A proline lodged in a strand marked the binding site on the target, a CHRD domain-containing protein from Pedobacter sp. KBW06. Around it lay isoleucines and phenylalanines, interspersed with small polar side chains.

The target sequence was: MLTKRLTQLKGISLKRSVLLLSTAFCMFVIFSSCKKKSNPPIPVKVPTEYTFTGPINAILAQTGSSAIGIFSATYITATKTLNYNIFFNGLDPENINLHQGNSSIPGSLIANLKKTGTAYVSPLLGSVVLNDQSEKELLNGNLYVNMTSVKFPAGEIRGKIFLIKN

The 74-residue helical minibinder began as: MREEFEEMLDLMKKILRIVKKTGDPGLYERLEKIAEEFKEFLDEFDEEDEEVMQIILRLFHEFWRVIIDYLRKQ

Modelled complex:
Amino acid sequence: MLTKRLTQLKGISLKRSVLLLSTAFCMFVIFSSCKKKSNPPIPVKVPTEYTFTGPINAILAQTGSSAIGIFSATYITATKTLNYNIFFNGLDPENINLHQGNSSIPGSLIANLKKTGTAYVSPLLGSVVLNDQSEKELLNGNLYVNMTSVKFPAGEIRGKIFLIKN
Amino acid sequence: MREEFEEMLDLMKKILRIVKKTGDPGLYERLEKIAEEFKEFLDEFDEEDEEVMQIILRLFHEFWRVIIDYLRKQ
């Protein structure tokens, strides 16, 4: 039963992955204006956008907190814009920060995410424009999110950000 | 990565308990199905199987997307 479901889901996922790779390949050709101007092949391997997800919890922060969160985002390559949607429950964040690094080593601050008015309201929706270095670290899986609170000013919950490849 | 995926499953289980208490059985059923599929793939997960790893990540993202869409309509 699981083997059949795995084959079916792998088949669907494989078709989606192949389609997305083909789409990214066509985007390379679009940079050379091939569609309307019949321009064949400059392969462009950079997707137009990327999707990210990850759990946020106390494990990496080592706080024992029962607070939880979920990071999700879409990164638009052309505008270098990360559009995030971050769920959290069980804490009152003072800061929600993106950091460079592997969450076990202190990393550089990439961004302090903007509050909804005077406080963070879950889900937190927003955008941040990344520079070239931060884009590189995001795409290499080297960013994490950290949520601080009054009780845990170094971070109550933390989560690595995972790239979903298509 | 198995540890991180087990953390994701544990998080989904916590959320399912919360959703069950809110009394929306349609939402619960949708989310439970995604979590069951996640667990089935995680049980057979091999660190060298990148396609299964990506399916697991997409199921986690889908679980959350269902919740986000639900909350925006409330």

Nothing was measured; all structures and outcomes here were computed predictions.

Binder helix 1 laid M8 and L11 against that proline, target P55. From helix 3, F60 covered target T53, G54, P55 and I70, W64 reached target S72 and F87, and the preceding turns met the target loop from F162 to K165. Each mutant was made from the best binder so far, the baseline, and compared with it.

The first mutant combined E to D at position 4, E to W at position 37 and Q to V at position 54. Predicted affinity turned out higher, and it became the baseline. In helix 1, D4 kept its contact with target F162 and added a salt bridge to target K160. W37 brought helix 2 against target L9. In helix 3, V54 still touched target K165 but gave up a backbone hydrogen bond there, along with contact to target I164, which binder L57 picked up. Either charge pairing or new nonpolar contact could have been responsible.

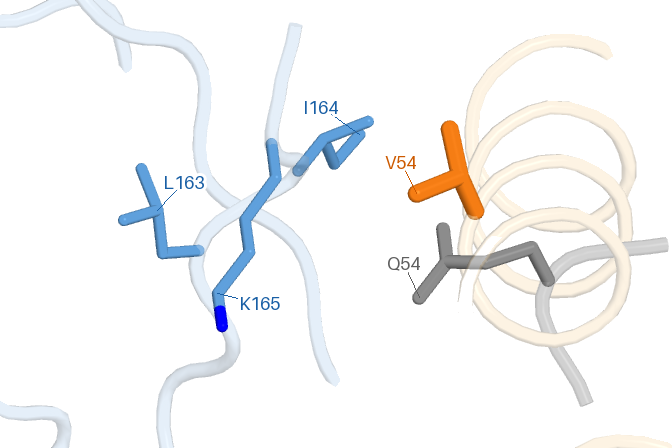
Q to V at position 54 is shown near target L163, I164 and K165, with the old side chain gray, the new one orange and target residues blue. The close-ups each come from a single predicted structure, whose polar contacts are dashed; some don't hold up in repeat predictions, and the text doesn't count them.

Given W to M at position 37, E to I at position 40 and R to Q at position 58, predicted binding dropped sharply, and the baseline was kept. M37 lost target L9, position 40 made no lasting contact before or after, and Q58 in helix 3 only grazed target I164. The binder also shifted. Lost packing was a plausible cause, but no single substitution could be blamed.

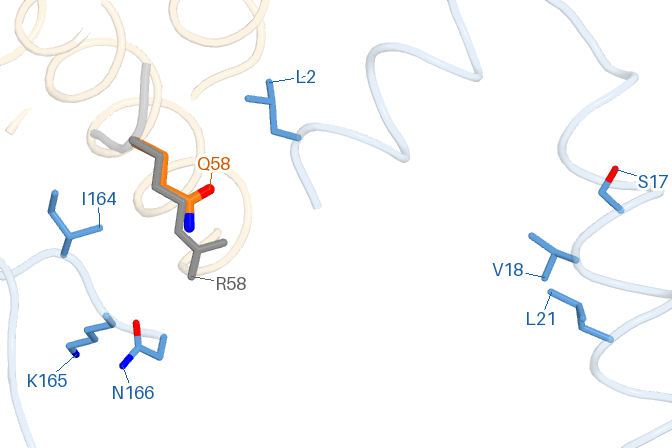
R to Q at position 58 is shown with target residues including I164, K165 and N166.

With L to I at position 11, the binder was predicted to grip the target far better, and the substitution was carried forward. I11 touched the same target residues as the leucine had: P55, I68 and I70. Nearby in helix 1, however, E7 gained contact with target P55 and a hydrogen bond to target N57, while K14 reached target I68. Isoleucine branches closer to the backbone than leucine, a shape that may have seated the helix more snugly on this nonpolar patch.

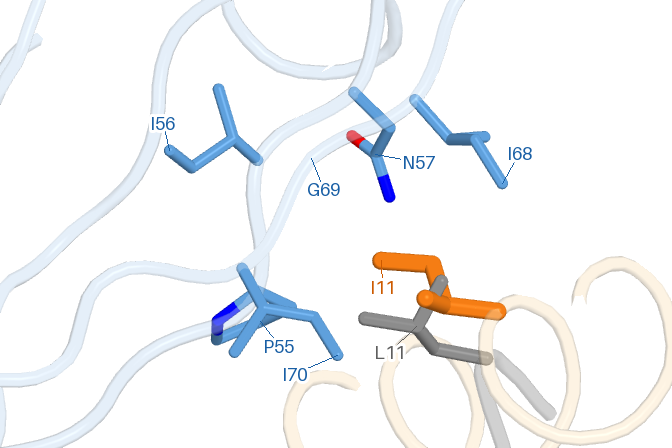
L to I at position 11 is shown with target P55, N57, I68 and I70.

The modelled grip of the mutant carrying T to M at position 22 and W to H at position 64 tightened, making it the baseline. Neither residue at position 22 held steady contact with the target. W64 had rested on target I70, F87 and P123 and bonded to the backbone of N85. The smaller H64 hydrogen-bonded to target S72 and the backbones of I70 and F87. Binder I15, F63 and I67 gained packing, although E7 left target P55 and H61 lost a bond to target S72. Histidine can both donate and accept hydrogen bonds, which probably suited these strands, but its effect was not isolated.

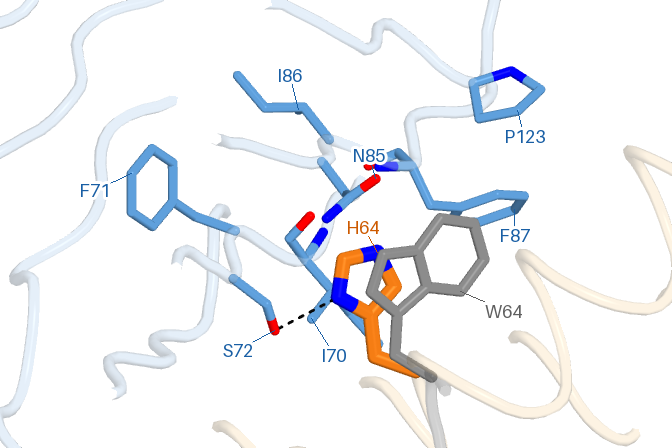
W to H at position 64 is shown with target I70, S72, N85 and F87.

When E to I at position 7, H to I at position 61 and H to N at position 64 were introduced, predicted binding held steady. A tie left the baseline in place. In a shifted pose, I7 traded the bond to target N57 for contact with P55, and I61 lost target T51. N64 touched less of the target but hydrogen-bonded to its S72 and N85 backbone, suggesting that another compact polar residue could serve here.

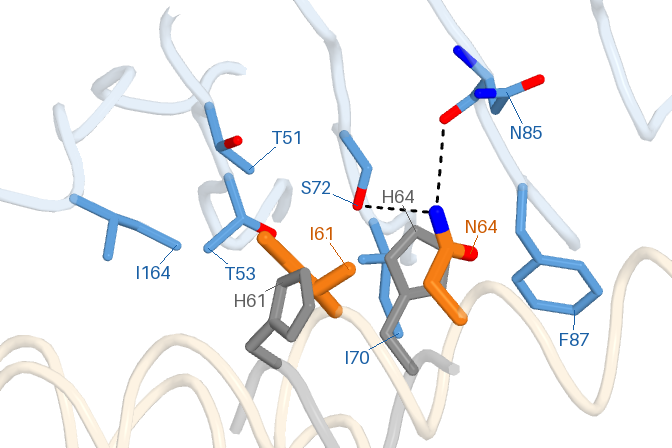
H to N at position 64 and H to I at position 61 are shown with target T53, S72, N85 and I164.

In predicted binding, the mutant with L to I at position 57 was unchanged. Both isomers lay against target F162 and I164, so this loop seemed indifferent to branching. An added hydrogen bond from binder H64 to target N85 brought no evident benefit.

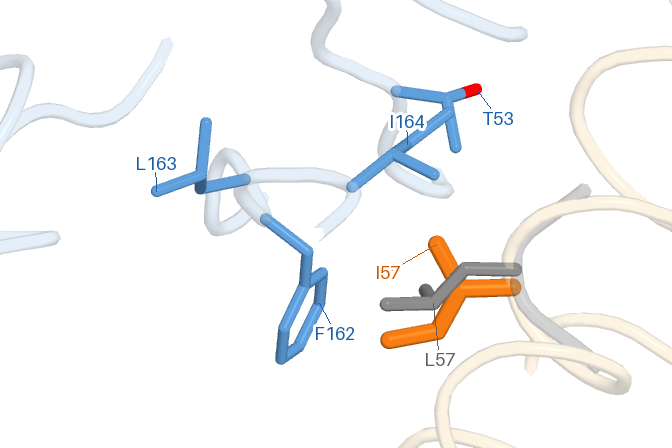
L to I at position 57 is shown with target F162 and I164.

Following E to S at position 7, R to Q at position 58 and H to Q at position 61, computed affinity turned out about the same. S7 touched target P55 in place of N57 and I59. Both glutamines stayed on target I164, though the bond to target N166 and contact with T51 disappeared. Glutamine at position 58 was thus tolerable here, a further reason not to blame it alone for the earlier drop.

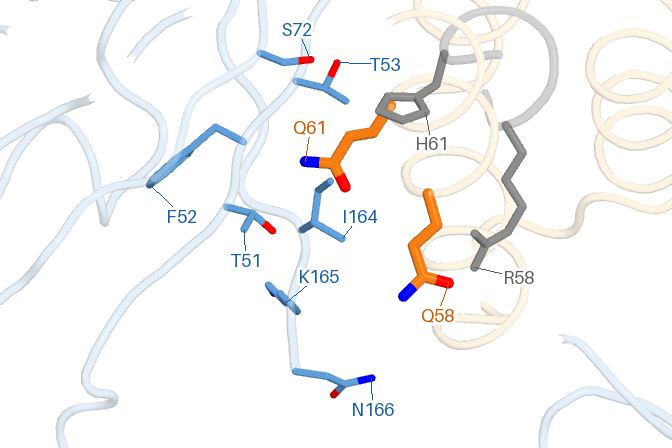
H to Q at position 61 and R to Q at position 58 are shown with target T51, T53, I164 and N166.

Given I to L at position 67, predicted binding stayed level. Leucine preserved this helix 3 contact with target F87, and binder I68 lost target N85 at no apparent cost.

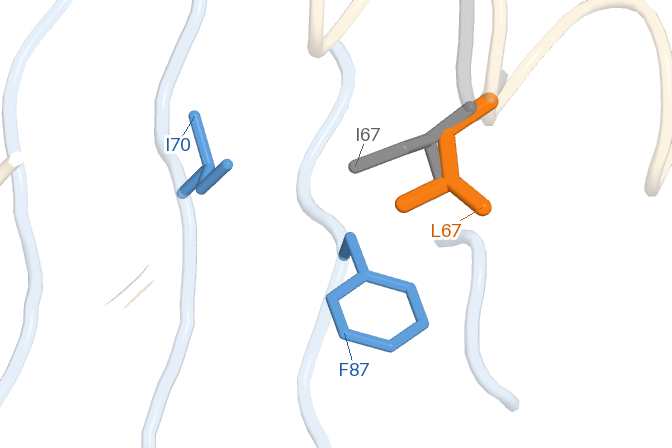
I to L at position 67 is shown with target I70 and F87.

With R to L at position 58, F to A at position 60 and H to Y at position 64, the binder was expected to grip far worse, and the mutant was discarded. It could not be placed reliably, so its contacts were unknown. Alanine removed the ring that had covered target T53 through P55, and tyrosine may have been too large for the histidine's polar niche.

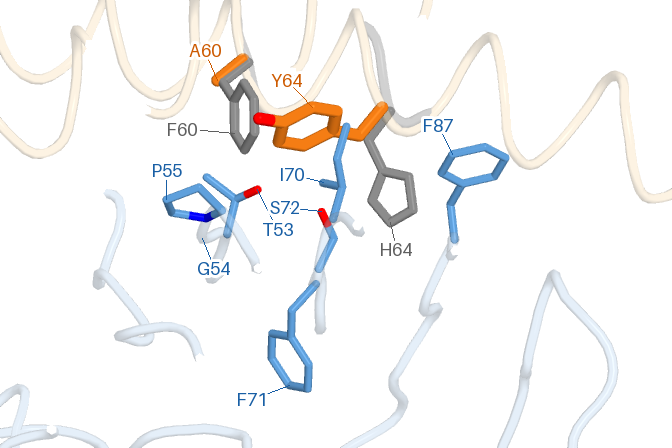
H to Y at position 64 and F to A at position 60 are overlaid on the earlier pose, with target P55, I70, S72 and F87.

The modelled grip of the mutant with E to W at position 7 neither tightened nor loosened. Tryptophan kept target I59 and exchanged the bond to N57 for contact with L60. The added nonpolar surface may simply have offset the lost bond.

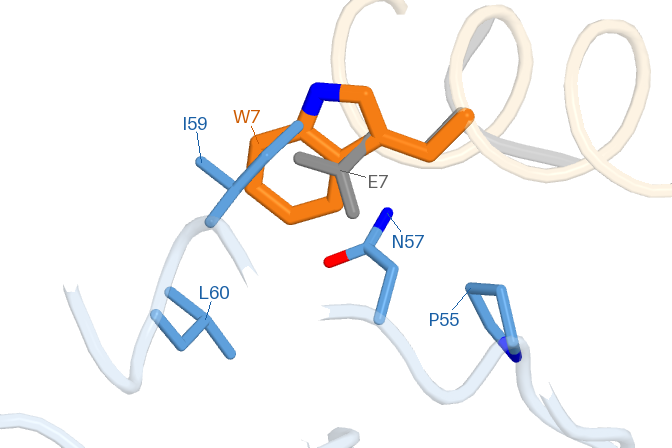
E to W at position 7 is shown with target N57, I59 and L60.

When D to K at position 4 and I to L at position 67 entered the baseline, computed binding held steady. K4 lost the salt bridge to target K160 but lay against target P55 and F162, while L67 behaved as before. Tolerance of this charge reversal suggested that the salt bridge was dispensable.

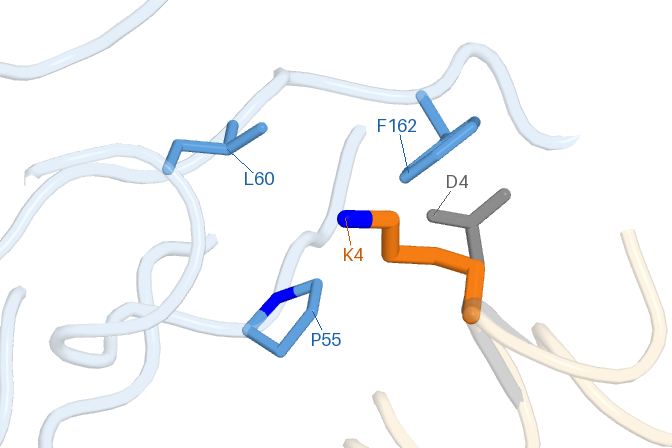
D to K at position 4 is shown with target P55, L60 and F162, the old binder overlaid on the new pose.

In predicted binding, the mutant with I to V at position 15, E to Y at position 50 and F to R at position 63 was severely impaired and was set aside. No trustworthy pose emerged. In the baseline, I15 had touched target I68, I70 and F87, F63 had rested on target I70, and E50 had paired with target K165. Shrinking one nonpolar side chain and charging another could have spoiled the packing around target I70, and the lost salt bridge may have contributed.

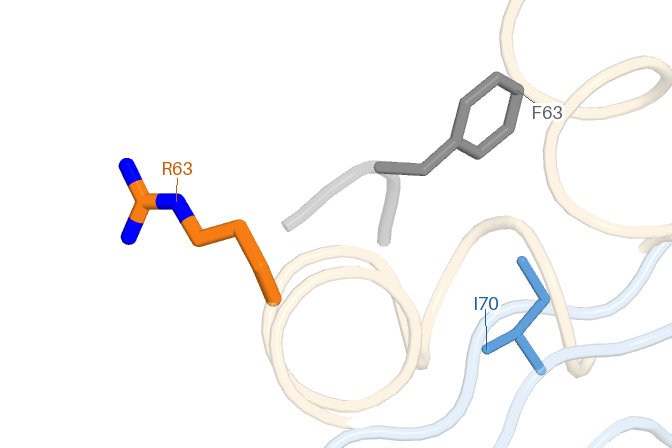
F to R at position 63 is overlaid on the earlier pose beside target I70.

Following R to F at position 72, predicted affinity turned out unchanged. Near the end of helix 3, the ring kept target L125 and added P123, while binder H64 lost its bond to the target I70 backbone. Gain and loss may have cancelled.

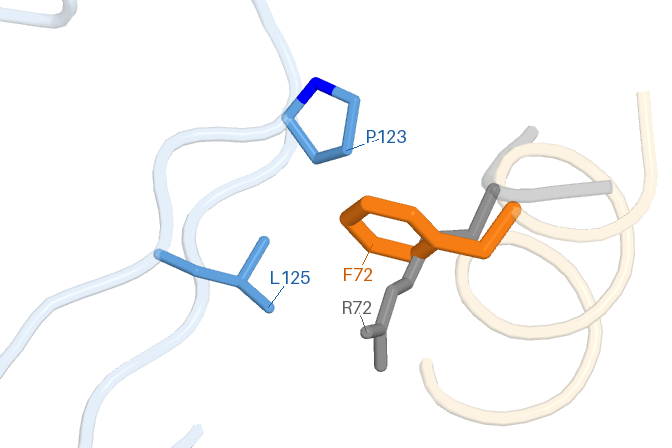
R to F at position 72 is shown with target P123 and L125.

Given M to A at position 8, I to L at position 18 and F to W at position 60, computed binding dropped, and the baseline stood. A8 no longer reached target F162, and L18 scarcely met target N89. W60 kept the phenylalanine's contacts and added hydrogen bonds to target T53 and the G54 backbone. Yet binder E7 lost its bond to target N57, and target I70 lost both its contact with binder I11 and its backbone bond to binder H64. A larger ring and a shortened residue 8 may together have unsettled the fit.

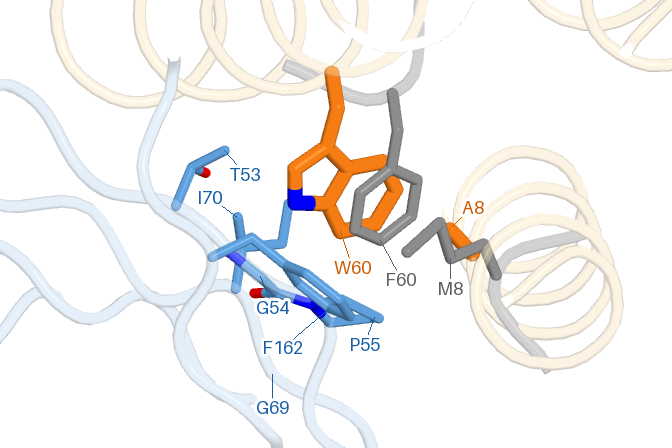
F to W at position 60 and M to A at position 8 are shown with target T53, G54, P55, I70 and F162.

With I to L at position 18, M to L at position 22 and R to K at position 58, the binder was predicted to grip about as well, despite moving on the target. L18 retained target N89, position 22 still had no steady partner, and K58 kept target I164 without bonding to N166. These conservative substitutions apparently preserved enough packing.

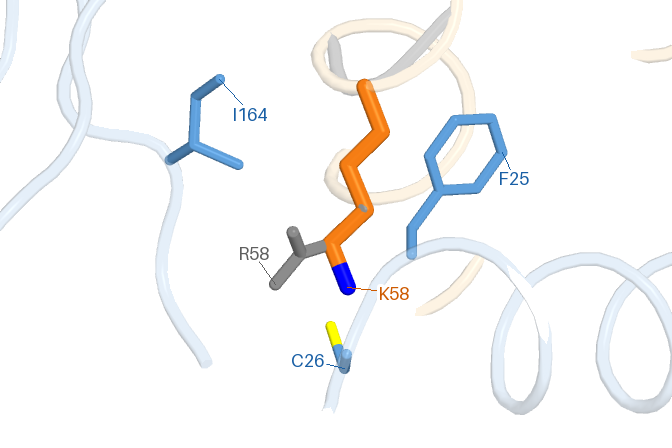
R to K at position 58 is shown with target F25, C26 and I164, the old binder overlaid on the new pose.

The modelled grip of the mutant with E to D at position 7 and R to K at position 72 neither tightened nor loosened. The shorter D7 only brushed target P55, N57 and I59, while K72 stayed on target L125. Again, the bond to target N57 seemed to matter little.

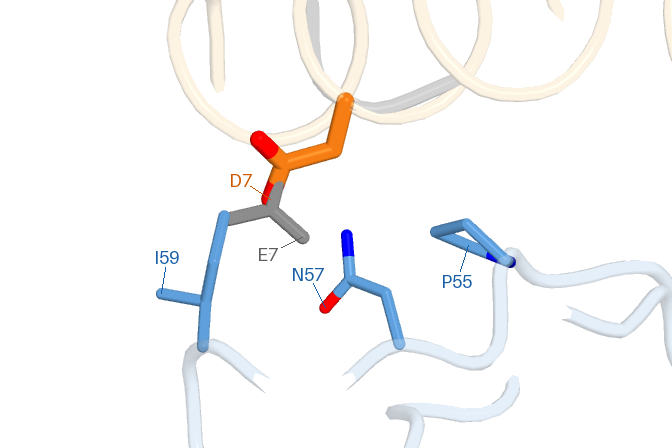
E to D at position 7 is shown with target P55, N57 and I59, the old binder overlaid on the new pose.

The best design was therefore the fourth mutant, which carried D4, I11, M22, W37, V54 and H64 and was predicted to bind far better than the starting binder.

Its sequence was: MREDFEEMLDIMKKILRIVKKMGDPGLYERLEKIAEWFKEFLDEFDEEDEEVMVIILRLFHEFHRVIIDYLRKQ

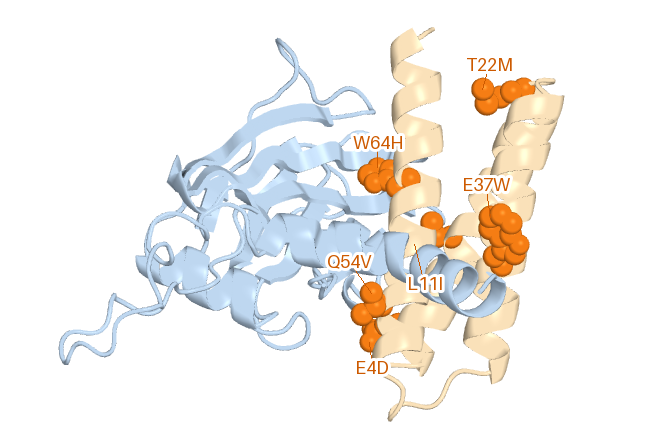
The final complex is shown with the target pale blue, the binder pale orange and side chains that differ from the start as orange spheres.

The predictions favored a close nonpolar fit over target P55, I68, I70 and F87. Isoleucine at binder position 11 was the only gain traced to a single substitution. Binder M8, I15, F60 and F63 also appeared worth keeping, though each was altered only alongside other residues. At position 64, the predictions favored a compact hydrogen-bonding side chain, histidine or perhaps asparagine, facing target S72 and the nearby backbone. Positions 57 and 67 accepted leucine or isoleucine, and positions 4, 7 and 72 tolerated quite different chemistries. The changes to avoid were combinations that shrank the central nonpolar side chains, replaced binder F60 with something much smaller or larger, or put a charge against target I70.